The starting design is a helical minibinder of 66 residues, set against a GIY-YIG nuclease family protein from Streptomyces. All structures and binding outcomes described here are computed, and none has been measured.

Target sequence: MARNAFGGDRSSNEGDRIPHSDKVAHDDPARSYILITLRRMEISGVEIDDRAVEIATQLGRRKYEEDQVEGEGRDEQLRARVLAVRDAWKVYYVRCGHLIKIGYTADLAQRFTTIRPNEVLALEPGGQETETKRHRQFAELRASGEYFHPGPTLQSHIVGLRNSYGAPAWTQSLVPDGQNWFAADDA

Starting binder sequence: SVEDIRRFAEQAMKNVKLENLDMAMNLIMDIVKEALYQARDSSDELKDQIRDAGQFAYNLYLKKKQ

Predicted starting complex, target first:
Amino acid sequence: MARNAFGGDRSSNEGDRIPHSDKVAHDDPARSYILITLRRMEISGVEIDDRAVEIATQLGRRKYEEDQVEGEGRDEQLRARVLAVRDAWKVYYVRCGHLIKIGYTADLAQRFTTIRPNEVLALEPGGQETETKRHRQFAELRASGEYFHPGPTLQSHIVGLRNSYGAPAWTQSLVPDGQNWFAADDA
Amino acid sequence: SVEDIRRFAEQAMKNVKLENLDMAMNLIMDIVKEALYQARDSSDELKDQIRDAGQFAYNLYLKKKQ
Repeated sequence: MARNAFGGDRSSNEGDRIPHSDKVAHDDPARSYILITLRRMEISGVEIDDRAVEIATQLGRRKYEEDQVEGEGRDEQLRARVLAVRDAWKVYYVRCGHLIKIGYTADLAQRFTTIRPNEVLALEPGGQETETKRHRQFAELRASGEYFHPGPTLQSHIVGLRNSYGAPAWTQSLVPDGQNWFAADDA
Repeated sequence: SVEDIRRFAEQAMKNVKLENLDMAMNLIMDIVKEALYQARDSSDELKDQIRDAGQFAYNLYLKKKQ
């Protein structure tokens, strides 16, 4: 039932989901990581054949394993941070074209009406100090100002945040361009 | 494998929209990193071949970025 009633099917709805998602086992614990990698391959112009799926599986499982090691304490942290987030500042990671903007705000709704991002990639608790730390952490990926290239370290960090805090459910003030890195129904 | 890295790099650099060029290069480097990890107990010759495939991809990237 679940997502195959609306995201997979017996009909030809393949245009509405990540290409070749039926080639990835539904019970694979790294499934979301693999599907994200397949989306990256598609956007990058790589032909998705059986070998590409195999490599996406390898990459996805690697990232899943890395995030599992990093995330052992995150379920406890997540509960504590959810309780604190009501009035807390947030650090956001949004896609604007092919770049990632890393910023902070106490009011996502207001900030995104100005930024008009294509996609919200991740959110984490934190304010100016956290944002400054992230800007230093990913300085080698900086393209310009607060915008960064989506390198491996930043991608791993974003996936880790999504696993720890859930996929962002934010949909307001976005400018969809059909090139989302994360499918809405795979969160 | 080394051949897969070269093939994916050629496909990506031929097909990708310029606005996504850096994302494509980062994907190829992720593939190189994983291939090096899988070859970590293999010969230095194989590791060098994987690194050479990464350099090949970067050279294609530089040509397209011009």

The binder engages through its first two helices and the loop between them. From helix 1, F8 rests on target V46, A52 and I55, while D4 and R7 pair with target R51 and D49. From helix 2, M23, A24, L27 and I31 cover target R40, M41, I43, S44 and I55, and D30 and E34 form salt bridges with target R40 and R62. Each variant carries substitutions in the binder and is compared with the template, the best design up to that point.

L27Q replaces the helix 2 leucine that lies against target R40 and M41. Predicted binding is greatly reduced, and the binder can no longer be placed reliably. A polar amide is probably a poor partner for the methionine and the aliphatic stem of the arginine.

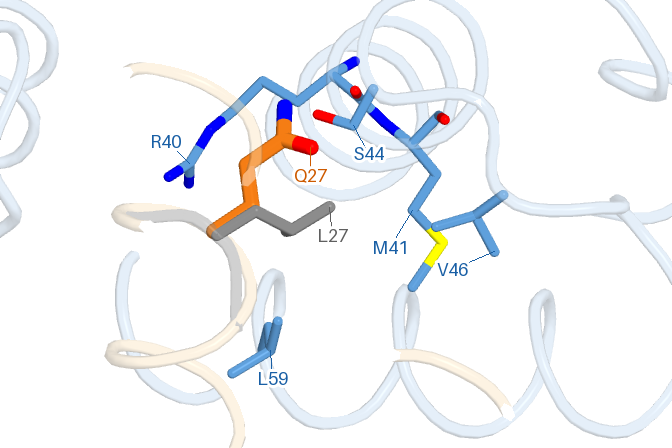
L27Q near target R40 and M41, with the old side chain in gray, the new one in orange and target residues in blue. Here and below, any dashes link polar atoms that lie close in one sampled model; the text follows the consensus of the predictions, so the two can differ.

F8V/N26W/L27N/D30I alters the F8 and L27 packing, the D30 salt bridge and N26, which only grazes target R40. The modelled interface deteriorates severely, leaving no dependable pose. A polar residue at position 27 might suffice to explain this, but the four effects cannot be separated.

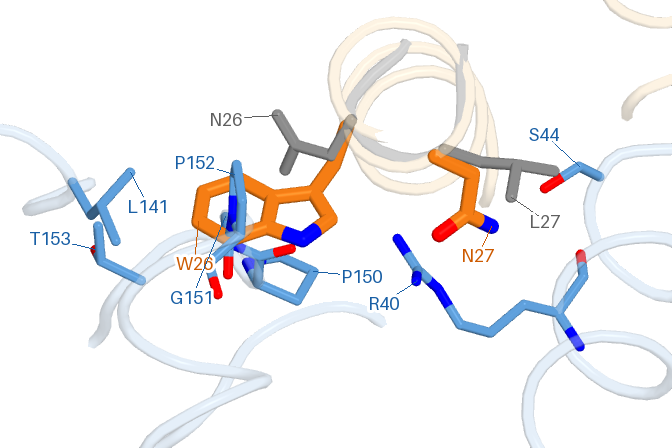
N26W and L27N, overlaid on the template pose, with target R40 and S44.

E19A shortens a loop glutamate that makes no persistent target contact. The substitution is predicted to be neutral. The alanine is likewise unengaged, although the pose shifts and binder Q11 settles against target E47. In this template the carboxylate seems to contribute little.

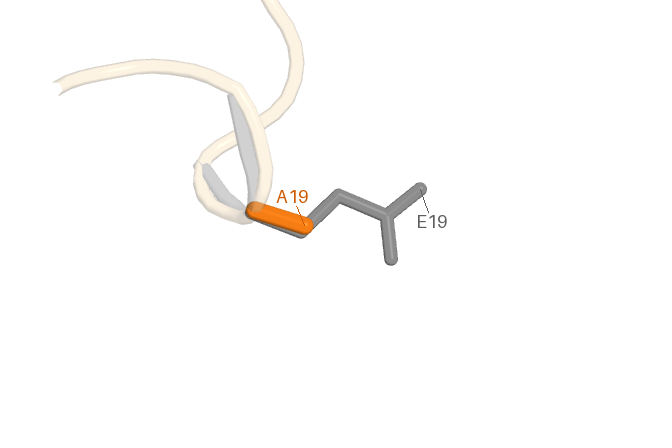
E19A, with no target residue near enough to be drawn.

A12H enlarges a helix 1 alanine that just brushes target S44, G45 and V46. This is expected to reduce affinity, and the placement becomes uncertain. There may be too little room for an imidazole ring so close to the target backbone.

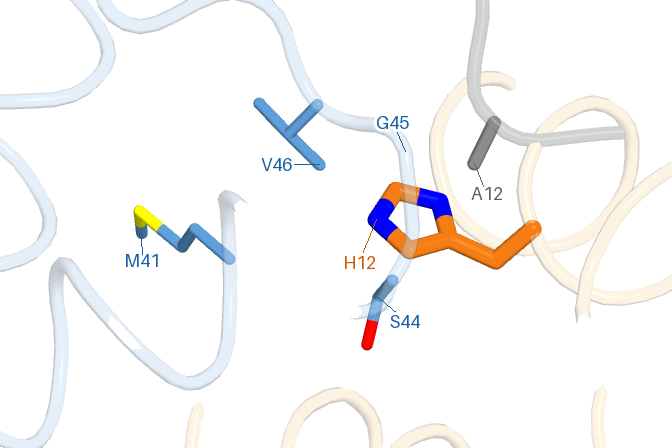
A12H beside target M41, S44, G45 and V46.

In I31E, the helix 2 isoleucine that meets target I55 becomes an acid. The variant is predicted to be strongly deleterious and yields no trustworthy pose. The likely cost is twofold: a hydrophobic contact is lost, and a charge must shed water against a nonpolar surface.

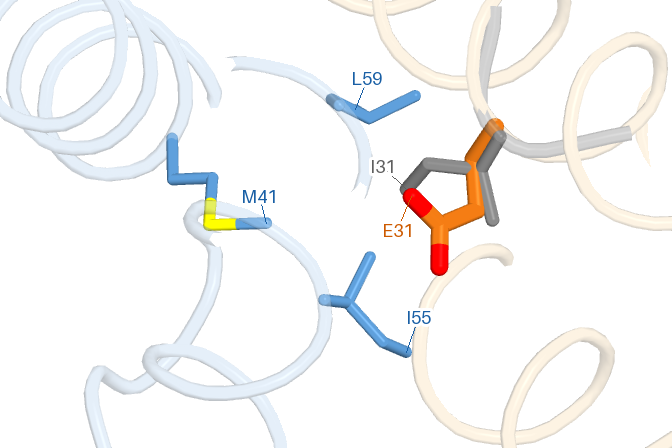
I31E, overlaid on the template pose, with target M41, I55 and L59.

L27R puts a long, basic side chain in place of the leucine on target R40 and M41. Predicted binding falls sharply, with no settled arrangement of the chains. Loss of nonpolar packing is again plausible, perhaps compounded by repulsion from R40.

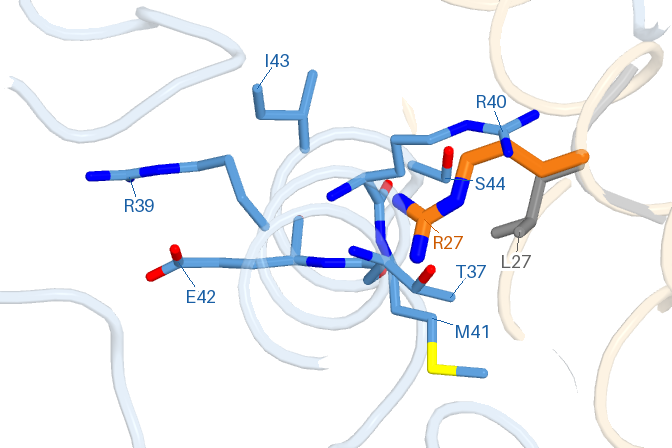
L27R, overlaid on the template pose, with target R40, M41 and their neighbours.

L27D gives the same leucine position a charge opposite to that of target R40. The modelled interface deteriorates, though less than with glutamine or arginine, and the pose is again unreliable. Charge complementarity may soften the penalty, but amide, base and acid all fall short of leucine, suggesting that hydrophobicity is what counts here.

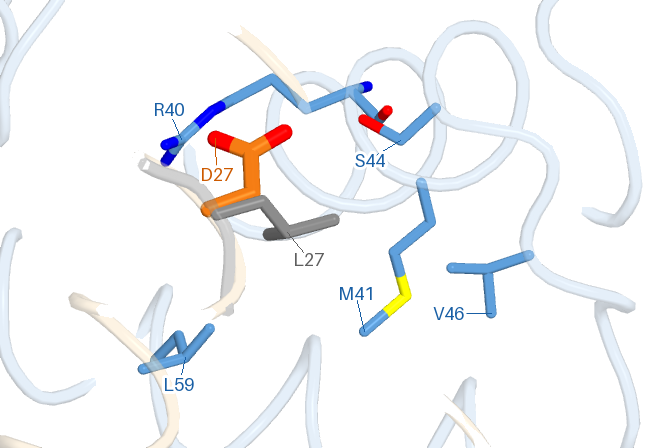
L27D, overlaid on the template pose, with target R40, M41 and S44.

R7M/N15A/E19D/D22L changes the arginine paired with target D49, the asparagine hydrogen-bonded to the backbone of target G45, and two acids without lasting contacts. The set is expected to reduce affinity greatly, and no clear binding mode emerges. Removal of the two polar links from helix 1 is a reasonable explanation, though neither is tested alone.

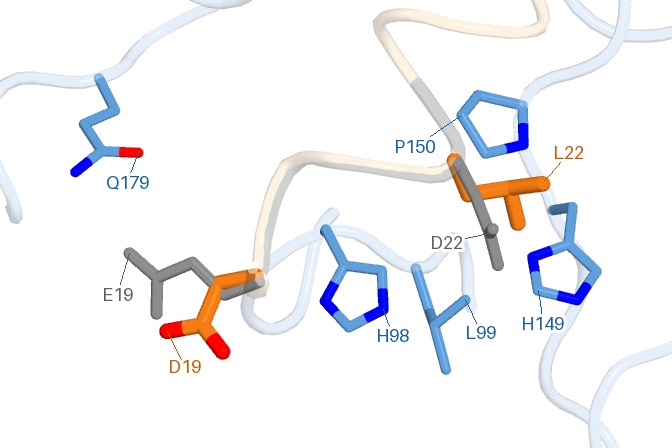
D22L and E19D, overlaid on the template pose, with target H98, L99, H149 and P150.

N26Y places an aromatic ring on helix 2, where the asparagine scarcely reaches target R40. Predicted binding is essentially unchanged. The tyrosine leans on target W89, but the pose moves and binder D4 leaves target I55, so the gain and loss may cancel.

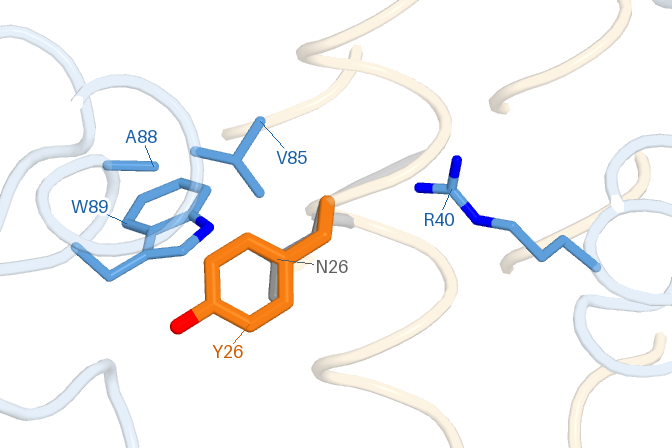
N26Y with target R40, V85, A88 and W89.

R7A/F8A/D22V/A24G affects the salt bridge to target D49, the ring on target V46, A52 and I55, the unengaged D22 and the methyl group against target S44. The combination is predicted to be highly deleterious, and the model cannot dock it with confidence. Three contacting side chains shrink at once, and glycine may also weaken helix 2, so no single cause can be assigned.

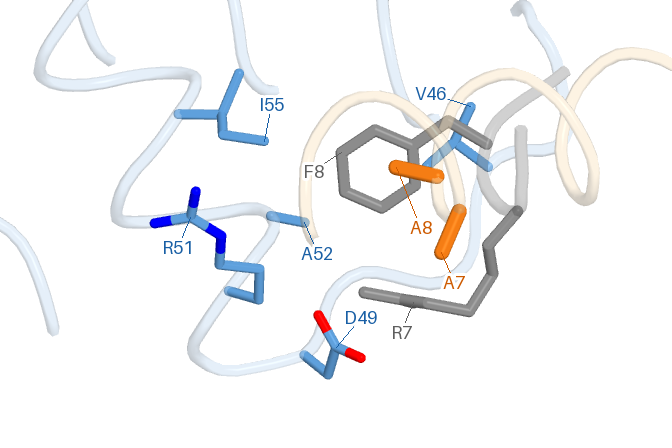
F8A and R7A, overlaid on the template pose, with target V46, D49, R51, A52 and I55.

Y37Q exchanges the helix 2 tyrosine lying along target R62 for an amide. The predicted effect is neutral. Glutamine maintains that contact in a shifted pose, and binder A12 comes to rest on target S44. An aromatic ring appears unnecessary at this edge of the interface.

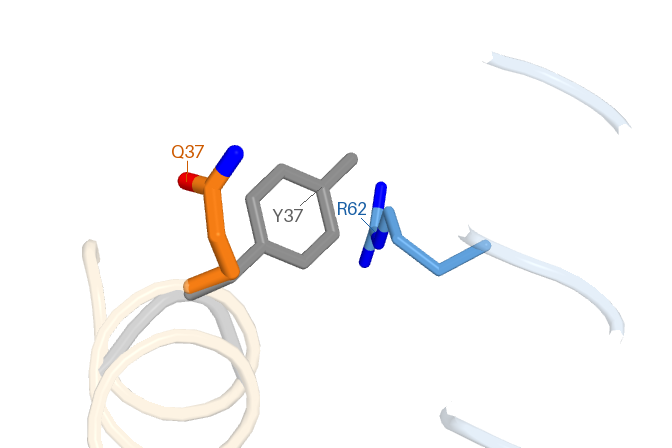
Y37Q beside target R62.

F8G removes the side chain that spans target V46, A52 and I55. Predicted binding is reduced, and the binder's position is poorly defined. Glycine presumably leaves this hydrophobic patch uncovered while making helix 1 more flexible.

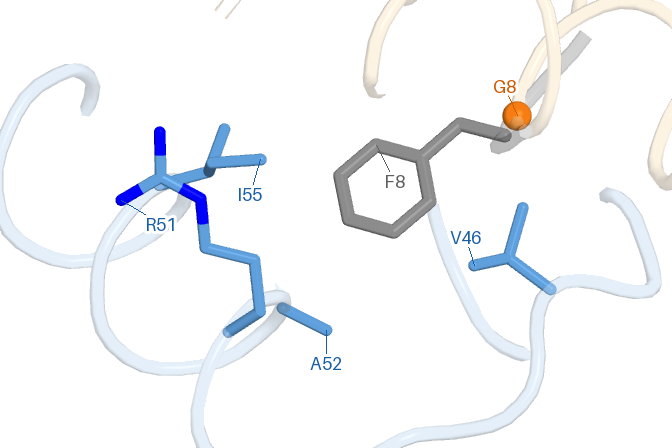
F8G with target V46, R51, A52 and I55.

M23F substitutes a rigid ring for the methionine that touches target I43 early in helix 2. The modelled interface improves, and this variant becomes the template. Phenylalanine keeps the I43 contact and extends to target R40, while binder Q11 gains packing against target E47. The broad, flat ring probably covers the isoleucine and the arginine stem more fully than methionine does.

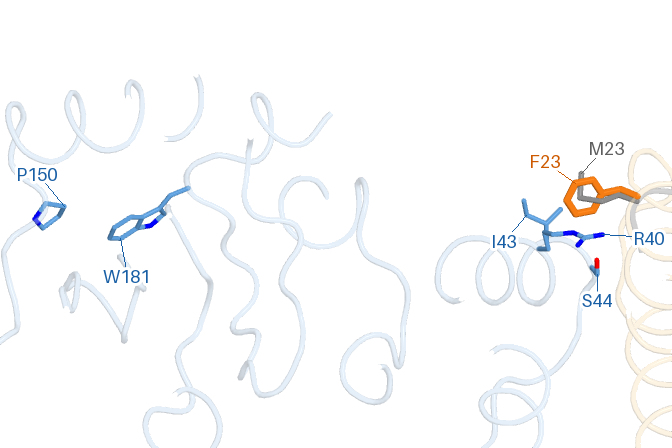
M23F with target R40, I43 and S44.

On this template, Y37F deletes the hydroxyl from the tyrosine against target R62. Predicted binding stays about the same. The ring retains its contact, and together with Y37Q this suggests a tolerant position with no need for the hydroxyl.

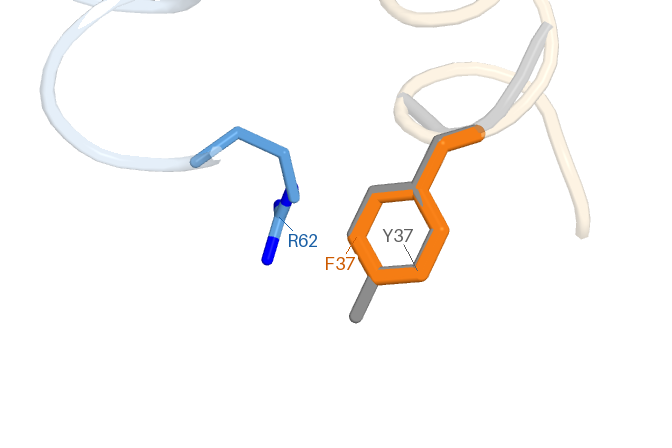
Y37F beside target R62.

A12G/N15L/F23I/E34Q alters the alanine near target S44, the hydrogen bond to target G45, the ring on target R40 and I43, and the salt bridge to target R62. A large loss of affinity is expected, and no convincing pose is found. The damage may be spread across both helices, since each gives up a polar interaction and some side-chain bulk.

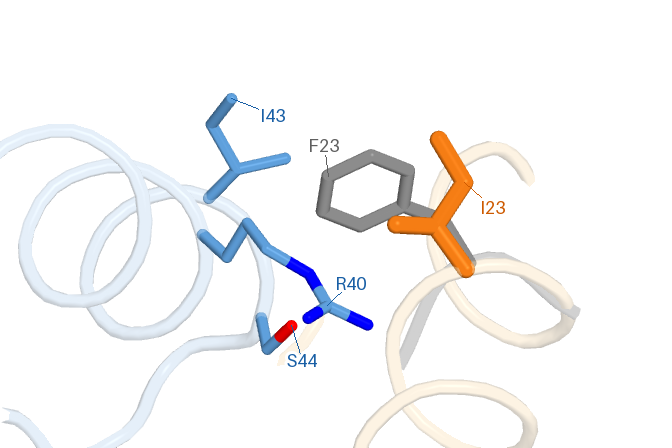
F23I, overlaid on the template pose, with target R40, I43 and S44.

D4E lengthens the helix 1 acid paired with target R51 by one methylene. The substitution is predicted to be deleterious. Glutamate nevertheless preserves the salt bridge and also packs against R51, so the contacts do not account for the result.

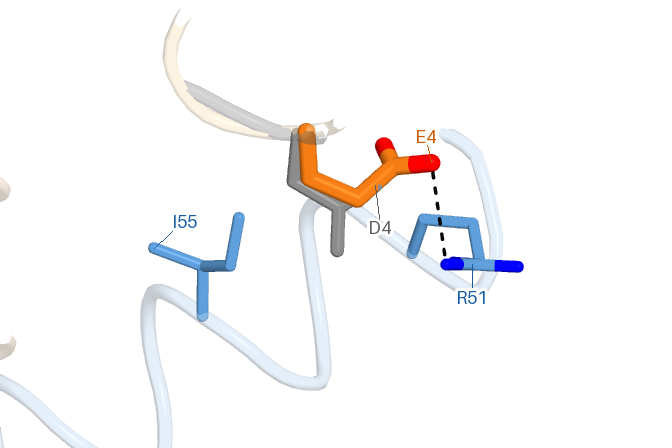
D4E with target R51 and I55.

F8I/K17A/I28L/L36K changes the ring on target V46, A52 and I55, along with K17 in the loop and I28 and L36 in helix 2, none of which contacts the target consistently. Predicted binding is greatly improved, and all four substitutions pass into the template. I8 touches only target V46, and L28 and K36 remain out of contact. The loop, however, engages more of the target: A17 meets target G126, while binder E19 lies against target W89 and G127 and hydrogen-bonds to the backbone of Q128. Smaller side chains at positions 8 and 17 may let the loop settle closer, but no substitution can be credited individually.

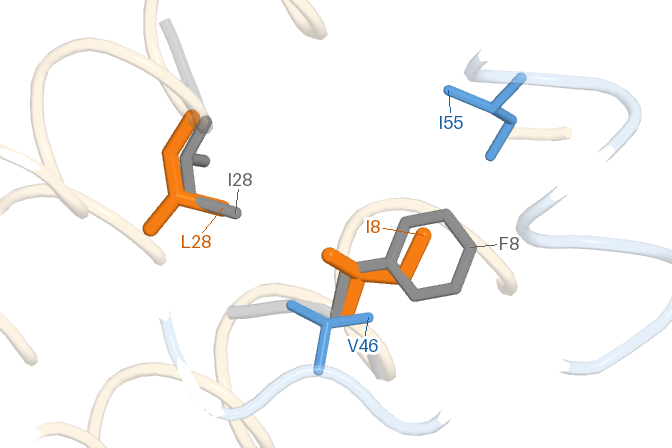
F8I and I28L with target V46 and I55.

E34Q neutralises the helix 2 glutamate that now lies against target Q58, L59 and R62 and forms a salt bridge with R62. The modelled interface deteriorates. Glutamine still touches L59 and hydrogen-bonds to R62, as does the backbone of binder K33, but the pose shifts and binder E19 loses its contacts with target W89, G127 and Q128. The salt bridge therefore seems to help hold the orientation that brings the distant loop onto the target.

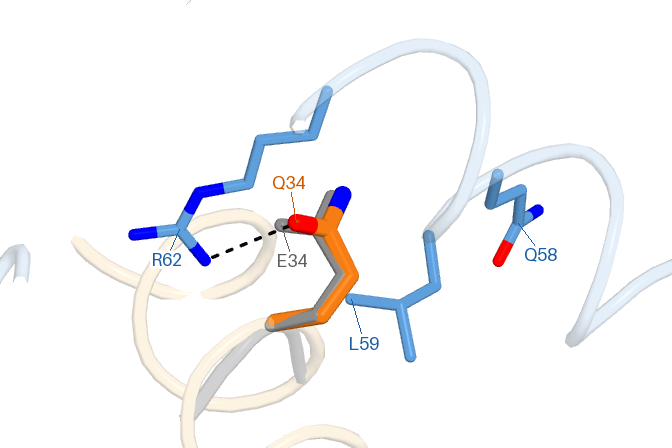
E34Q with target Q58, L59 and R62.

The best design overall is F8I/K17A/M23F/I28L/L36K, which has a confidently modelled interface and far better predicted binding than the starting design.

Final binder sequence: SVEDIRRIAEQAMKNVALENLDFAMNLLMDIVKEAKYQARDSSDELKDQIRDAGQFAYNLYLKKKQ

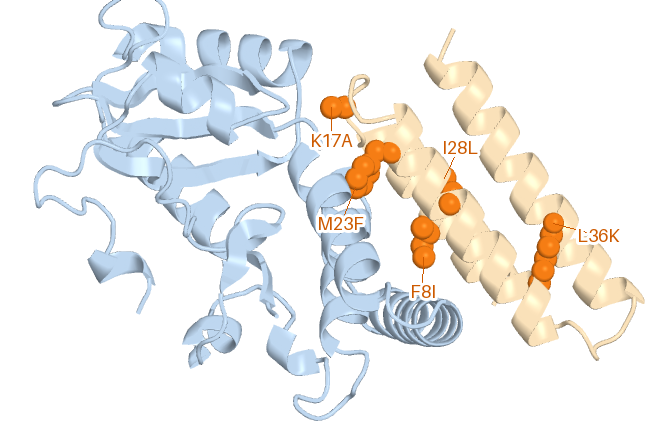
The final complex, with the target in pale blue, the binder in pale orange and side chains that differ from the start as orange spheres.

For this target, the predictions favor a hydrophobic strip along binder helix 2: leucine at 27 on target R40 and M41, isoleucine at 31 on I55, and phenylalanine at 23, which in the final complex reaches R40, I43, V85 and A88. They also favor acids facing the target's arginines, with aspartate rather than glutamate at 4 for R51, and glutamate at 34 for R62. Position 8 appears to need a nonpolar side chain on target V46, though not necessarily a ring, and position 12 suits alanine better than histidine.

The best model also uses binder D30 against target R40 and K63, Q11 and N15 against the backbone of target E47 and G45, and loop residues A17, E19 and N20 against target W89 and G126 to Q128, although the individual worth of these contacts is not established. Positions 26 and 37 tolerate the single substitutions tried. The predictions argue against polar or charged residues at 27, an acid at 31, glycine at 8, bulk at 12 and loss of the charge at 34.